Side-chain swaps in a minibinder against a Rothia pyridoxamine 5'-phosphate oxidase family protein

The target is a pyridoxamine 5'-phosphate oxidase family protein from Rothia, or possibly one domain of it.

Target sequence: MTSANPHDLPQLDERRCWELLRSHPYGRLAVAAAGVLDVFPVNHGVLGERLYFRTAEGGKLAGVVIGHDVAFEVDEVVNGVARSVVVHGRAEVVEDAGSIEGLDAEGVESYAPTVKTTWVRIVPERVTGREFEVGPEPPRG

Starting binder sequence: SMTKEQVIMMIIYYMEYQAEELRDEVIEAIEEVGLTKEELRELIRFAEQMGWDSDLLKEVLAQ

Modelled complex:
Amino acid sequence: MTSANPHDLPQLDERRCWELLRSHPYGRLAVAAAGVLDVFPVNHGVLGERLYFRTAEGGKLAGVVIGHDVAFEVDEVVNGVARSVVVHGRAEVVEDAGSIEGLDAEGVESYAPTVKTTWVRIVPERVTGREFEVGPEPPRG
Amino acid sequence: SMTKEQVIMMIIYYMEYQAEELRDEVIEAIEEVGLTKEELRELIRFAEQMGWDSDLLKEVLAQ
């Protein structure tokens, strides 16, 4: 996201973006695919600079996002400073969460009949962050 | 043998479902695939984001 607003001059570097993503358990997933334009609150986690979330029911959200670009956003306001991070990326299903119930050390195929997996991961293509003061403009710099 | 990603997903399953029957298998898999202390800390933080008990990972990290 690029802004011409002078208040948006400072951007969060990528490390700070990931710190914000890791520090909050919930964000907002935006989808625009297959005739759907919607925003879903999701409980997310971060592993290896990828976002993971579970859908409330297998296949429903995953069915509208798999193979599509999505946006994911977290934000906070702390001591009058707002910080917001948006991740644009591609959503994909993570296989086998349910099929590993009978896992042994080797040779067990993970494709035993399972309910459709509900874990989705977002592989980032772009991570952008902003920070700015909320309320009236800073009084004196 | 399991990949690092497969072990991570097994750990996630373990914590999400409190699958204590897999406790020994999880410990063994962590050691075999060689998850680093940093990877374990990342998984502990992931558990915190999800609201899950991460005591097993903390025990492994402390060793």
């Amino acid at each position: 996201m690029t802004s011409a607003n002078p208040h948006d001059l400072p951007q969060l570097d990528e490390r700070r973006c990931w710190e914000l993503l890791r520090s909050h358990p919930y964000g907002r997933l935006a989808v625009a695919a297959a005739g759907v334009l919607d925003v879903f609150p999701v409980n997310h986690g971060v592993l290896g600079e990828r976002l993971y979330f579970r859908t409330a029911e297998g296949g429903k959200l995953a069915g509208v996002v798999i193979g599509h670009d999505v946006a994911f956003e977290v934000d906070e306001v702390v001591n009058g400073v707002a910080r917001s991070v948006v991740v644009h990326g591609r959503a994909e299903v993570v296989e086998d969460a349910g099929s590993i119930e009978g896992l042994d050390a080797e040779g067990v195929e993970s494709y035993a009949p399972t309910v459709k997996t509900t874990w989705v991961r977002i592989v980032p293509e772009r991570v952008t962050g902003r920070e700015f003061e909320v309320g009236p403009e800073p009084p004196r710099g | 043998s399991m990949t690092k990603e497969q072990v991570i997903m097994m750990i996630i399953y373990y914590m999400e479902y409190q699958a204590e029957e897999l406790r020994d298998e999880v410990i063994e898999a962590i050691e075999e695939v060689g998850l680093t202390k940093e990877e374990l800390r990342e998984l502990i933080r992931f558990a915190e984001q999800m609201g899950w008990d991460s005591d097993l990972l903390k025990e492994v990290l402390a060793q």

All structures and binding outcomes described here are computed predictions, and none has been measured in an experiment.

Trial 1 makes two swaps in the starting binder, which serves as the first reference: tyrosine 13 to histidine in helix 1 and glutamate 42 to serine in helix 3. The pair is inferior by the score. His13 keeps the contact with target Ala97 and adds target Tyr111. Ser42, however, only grazes the site where glutamate rested against target Leu47 and hydrogen-bonded to the backbone of target Gly48. Binder Met50 also loses target Asn43. Neither swap can be blamed alone, and neither is kept.

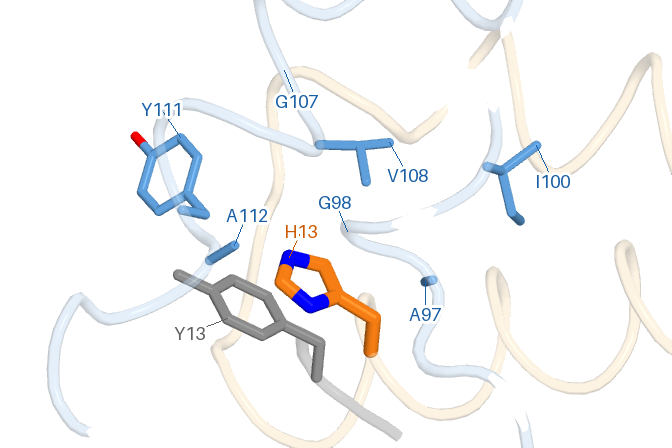
Tyrosine 13 to histidine near target Ala97 and Tyr111, with the old side chain in gray, the new one in orange and target residues in blue. Here and below, any dashes link polar atoms that lie close in one sampled model; the text follows the consensus of the predictions, so the two can differ.

Trial 2 changes glutamate 5 to alanine in helix 1, and the modelled interaction gets much weaker. Glu5 forms a salt bridge with target Arg121, which a methyl group cannot replace. The variant has no reliably predicted position on the target, suggesting that this charge pair helps anchor the helix.

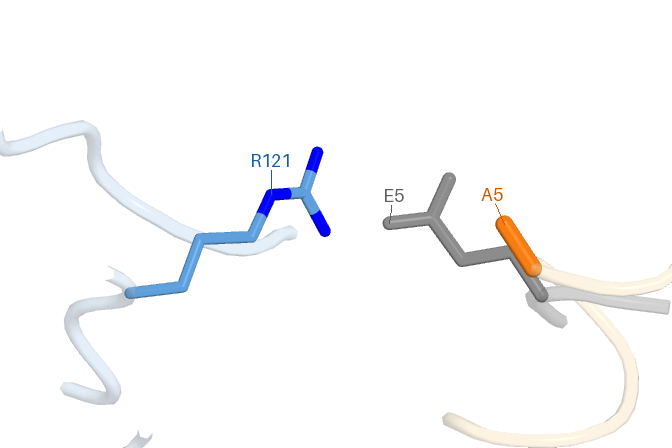
Glutamate 5 to alanine beside target Arg121.

Trial 3, glutamate 42 to leucine, is computed to be strongly unfavorable, and the binding arrangement becomes uncertain. Leucine might seem a natural partner for target Leu47, but its side chain cannot hydrogen-bond to target Gly48. The polar end of the glutamate probably matters more than extra hydrophobic surface.

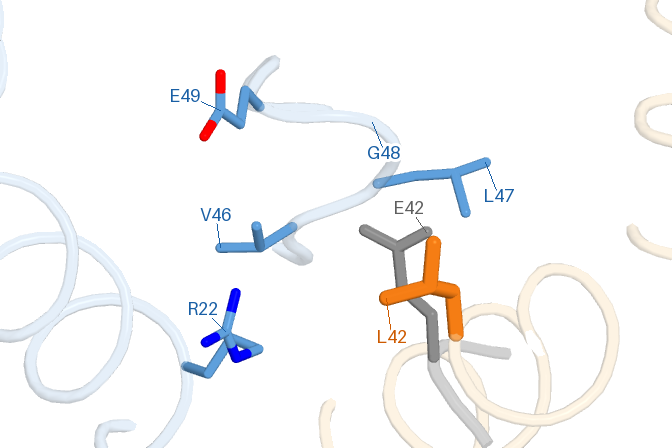
Glutamate 42 to leucine near target Val46, Leu47 and Gly48.

Trial 4 changes phenylalanine 46 to isoleucine in helix 3 and underperforms in silico by a wide margin. In the reference, the ring lies against target Gly45, Val46, Leu47, Tyr52 and Trp119, all in strands. The variant cannot be placed with confidence. A smaller, branched side chain plausibly fails to cover this patch as a flat ring does.

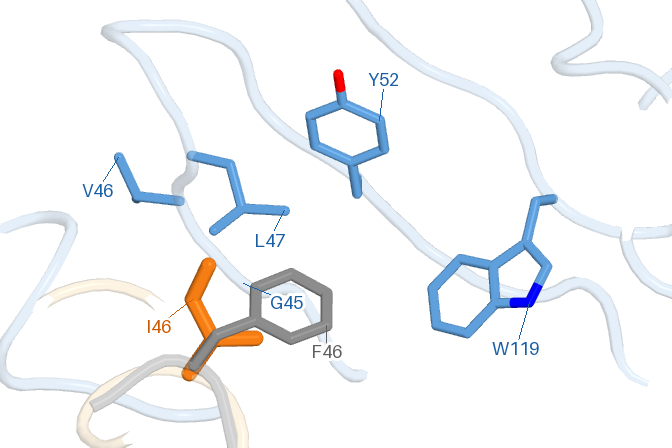
Phenylalanine 46 to isoleucine, overlaid on the reference pose, with target Leu47, Tyr52 and Trp119.

Trial 5 combines glutamate 42 to arginine with phenylalanine 46 to leucine, and the pair is expected to hurt greatly. It reverses the charge beside target Gly48 and removes the ring next to target Tyr52 and Trp119. No dependable complex emerges, and either swap could be responsible.

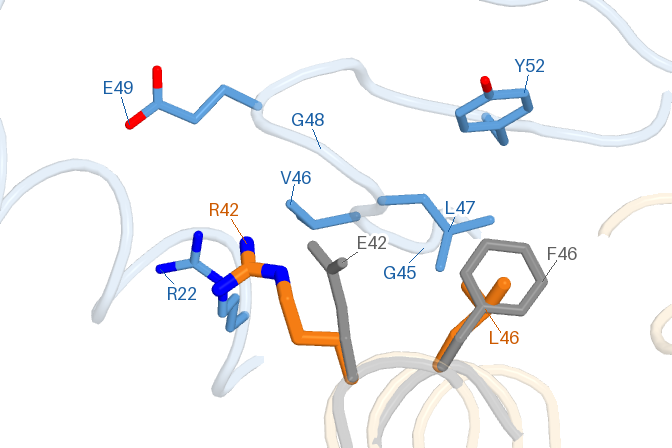
Glutamate 42 to arginine and phenylalanine 46 to leucine, overlaid on the reference pose, with target Leu47, Gly48 and Tyr52.

Trial 6 pairs tyrosine 13 to histidine with phenylalanine 46 to serine and is far inferior by the score. The new contacts cannot be read reliably. Small, polar serine offers little to the hydrophobic patch that binder Phe46 covered, although the histidine may share in the loss. The starting design remains the reference.

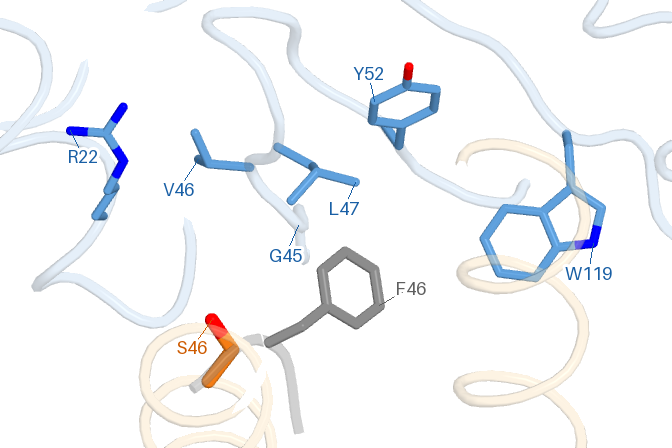
Phenylalanine 46 to serine near target Leu47, Tyr52 and Trp119.

Trial 7 changes glutamate 48 to lysine in helix 3 and is computed to be favorable. Neither side chain makes a persistent contact with the target, so the contacts do not explain the gain. Lys48 is carried forward in the new reference.

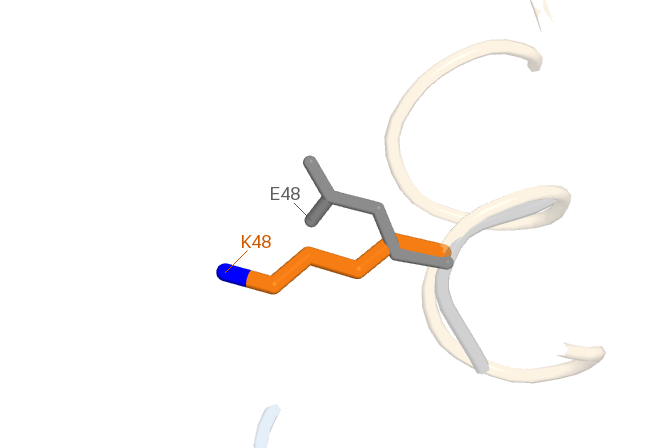
Glutamate 48 to lysine, with no target residue near enough to draw.

Trial 8 changes glutamate 5 to tyrosine, and the modelled interaction gets weaker. The salt bridge gives way to glancing contact with target Val94, Glu95 and Arg121. Binder Met9 loses target Trp119, while binder Tyr17 gains a hydrogen bond to target Thr117. Since both a small and a large neutral residue fare worse, the negative charge is probably what counts, and Glu5 stays.

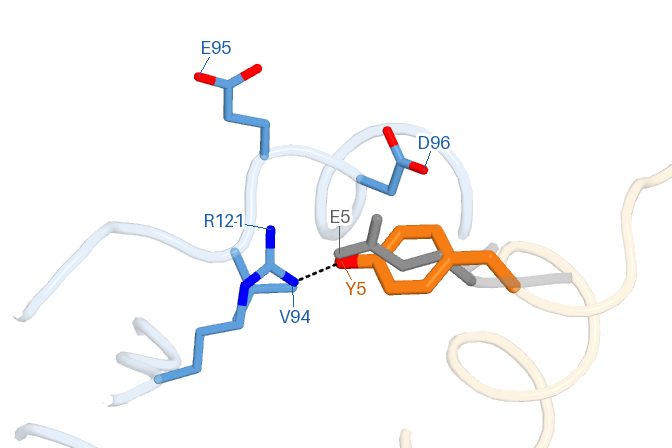
Glutamate 5 to tyrosine near target Val94, Glu95 and Arg121.

Trial 9, glutamate 42 to methionine, underperforms in silico. Methionine merely brushes target Leu47 and Gly48 and lacks the backbone hydrogen bond, which again suggests that a nonpolar side chain is ill suited here. A new hydrogen bond from binder Tyr17 to target Arg54 apparently does not compensate, and the swap is dropped.

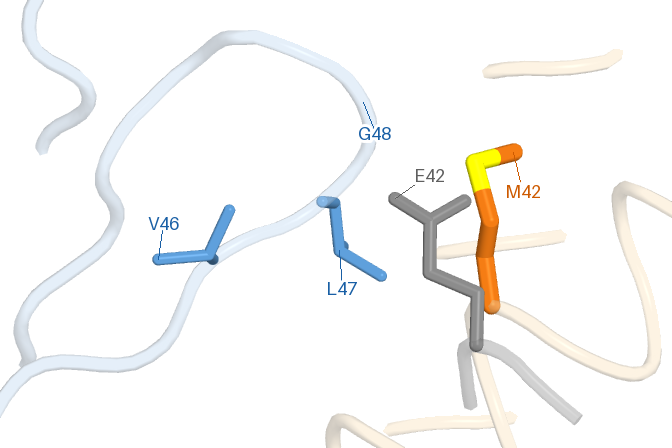
Glutamate 42 to methionine beside target Val46, Leu47 and Gly48.

Trial 10 changes methionine 50 to histidine in helix 3 and is computed to be highly unfavorable. In this reference Met50 touches target Asn43 and Trp119, whereas histidine retains only Trp119. Binder Arg45 gains contact with target Arg22. A rigid, polar ring may fit this site less well than a flexible, nonpolar chain, and Met50 is retained.

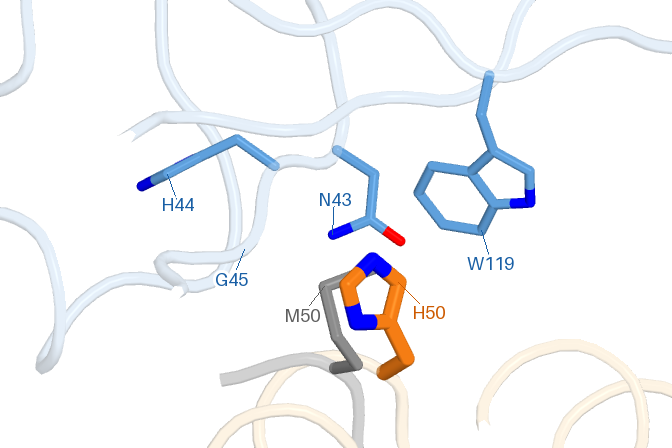
Methionine 50 to histidine near target Asn43, His44 and Trp119.

Trial 11, glutamate 42 to aspartate, is about level by the score. Aspartate preserves both the contact with target Leu47 and the hydrogen bond to the Gly48 backbone. Nearby, binder Gln49 trades a hydrogen bond to the backbone of target Arg22 for one to target His44. The carboxylate thus seems to matter more than chain length. The reference keeps Glu42.

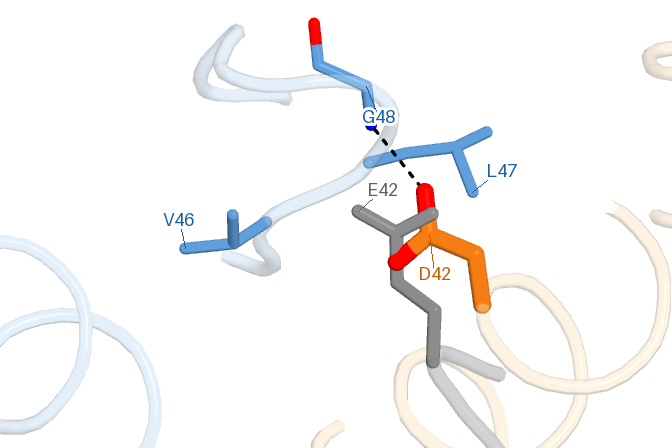
Glutamate 42 to aspartate beside target Val46, Leu47 and Gly48.

Trial 12 changes methionine 50 to tyrosine and is expected to hurt. Tyrosine keeps methionine's contacts with target Asn43 and Trp119, adds His44 and Gly45, and hydrogen-bonds to the target backbone at Asn43, Gly45 and Tyr52. Binder Tyr13 and Leu22 also reach target Val108. These richer contacts do not explain the loss, though accommodating a bulky polar ring may carry a cost. The swap is not adopted.

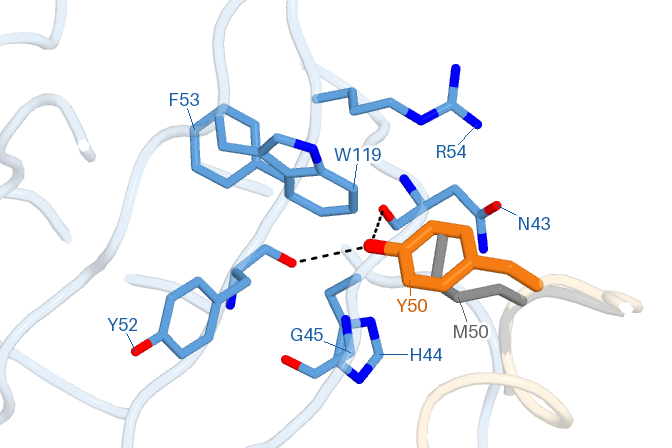
Methionine 50 to tyrosine among target Asn43, Gly45, Tyr52 and Trp119.

Trial 13 changes tryptophan 52 to phenylalanine in a binder loop, and the modelled interaction gets stronger. Tryptophan rested against target Trp119 alone, while phenylalanine also meets target Arg54. Binder Glu16 gives up its packing against Arg54 and gains a hydrogen bond to Trp119. Binder Tyr17 hydrogen-bonds to target Thr117, and binder Arg45 contacts target Arg22. The smaller ring may let its neighbors settle more snugly. Phe52 joins Lys48 in the reference.

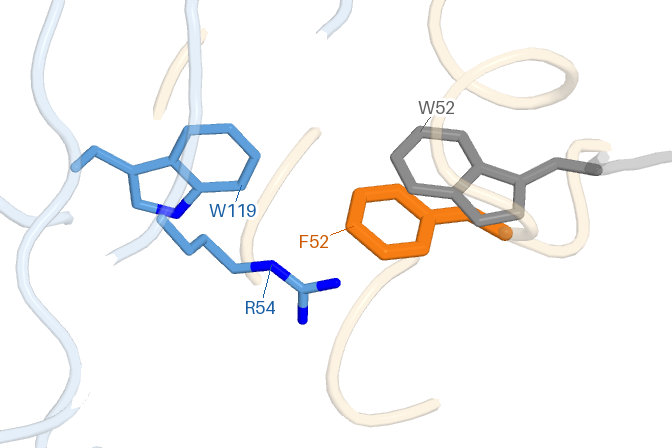
Tryptophan 52 to phenylalanine beside target Arg54 and Trp119.

Trial 14 combines tyrosine 13 to phenylalanine with glutamate 21 to glycine, the latter in helix 2, and outperforms the reference in silico. In that reference, Tyr13 lies along target Tyr111, Ala112 and Pro113 and hydrogen-bonds to the backbone of the first two. Lacking the hydroxyl, Phe13 sits instead against a largely nonpolar group, target Ala97, Val108 and Tyr111. Glu21 only skimmed target Ser110, whereas the Gly21 backbone hydrogen-bonds to target Tyr111.

Elsewhere, binder Met10 gains target Leu103 and binder Ala19 gains target Tyr111, while the Tyr17 hydrogen bond and Arg45 packing from the previous trial disappear. A closer fit around Tyr111 may account for the gain, but neither swap can be credited alone. Both are carried forward.

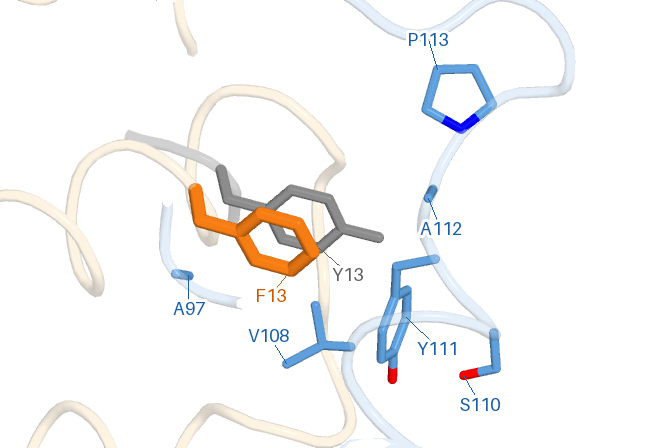
Tyrosine 13 to phenylalanine near target Ala97, Val108 and Tyr111.

Trial 15 changes glutamine 18 to alanine in a binder loop and is computed to be roughly neutral. Both residues make only marginal contact with target Tyr111, so this side chain probably contributes little. Binder Arg45 no longer lies close to the like-charged target Arg22, with no evident benefit. Gln18 stays.

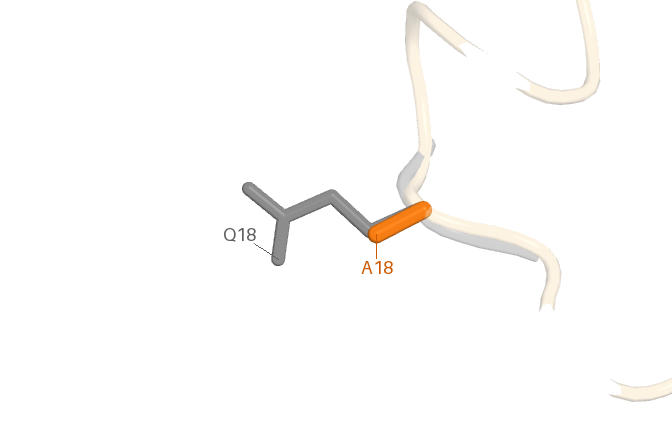
Glutamine 18 to alanine, with no target residue near enough to draw.

Trial 16 pairs methionine 9 to leucine in helix 1 with methionine 50 to arginine and is far inferior by the score. In the reference, both methionines touch target Trp119, with Met9 also on target Val94 and Met50 on target Asn43 and His44. The variant's placement is too uncertain to assign contacts. A charge in the packed site at position 50 is a plausible cause, but the branched leucine may also contribute. Neither swap is kept.

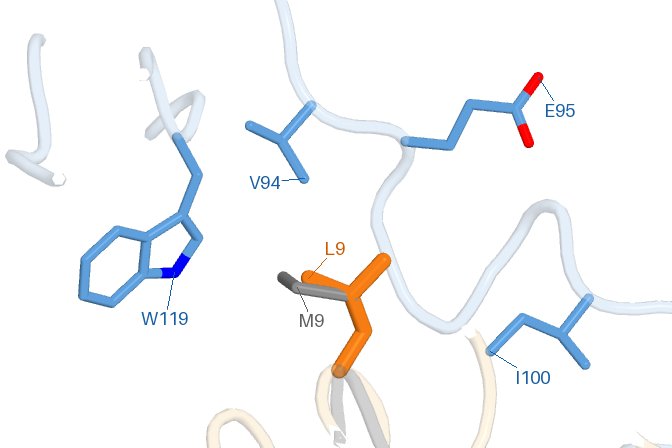
Methionine 9 to leucine, overlaid on the reference pose, with target Val94, Ile100 and Trp119.

The best design overall is that of trial 14, which is far superior to the start by the score and has a confidently predicted interface. It carries tyrosine 13 to phenylalanine, glutamate 21 to glycine, glutamate 48 to lysine and tryptophan 52 to phenylalanine.

Final binder sequence: SMTKEQVIMMIIFYMEYQAEGLRDEVIEAIEEVGLTKEELRELIRFAKQMGFDSDLLKEVLAQ

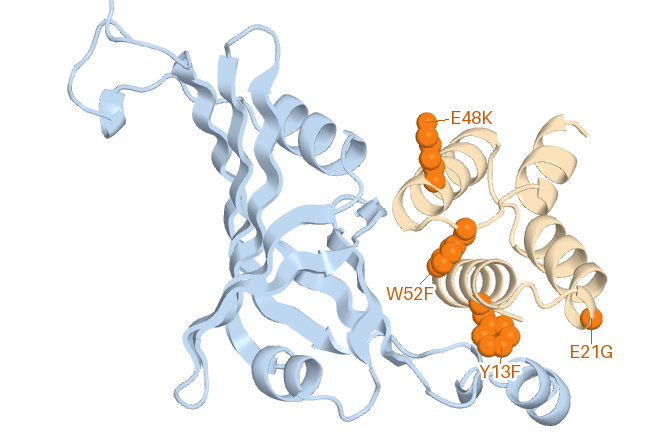
The whole final complex, with the target in pale blue, the binder in pale orange and the side chains that differ from the start as orange spheres.

The predictions favor a binder that covers the target's strands around Trp119 with nonpolar side chains: an aromatic ring at binder position 46, flexible methionine at 50 and phenylalanine in preference to tryptophan at 52, with Met9 and Ile12 alongside. They also favor two acidic anchors, binder Glu5 for target Arg121 and either glutamate or aspartate at binder position 42 for the backbone of target Gly48. Binder Phe13 and Gly21 are favored as a pair around target Tyr111, and binder Lys48 is favored without any lasting contact. Binder Gln49 hydrogen-bonds to the target backbone at Leu21, Arg22, His24 and Val46, although no trial tests it.

The predictions disfavor removing either acidic anchor, replacing the ring at 46 with a smaller side chain, and placing a polar ring, or possibly a charge, at 50. As tyrosine at 50 shows, added contacts alone do not ensure stronger predicted binding.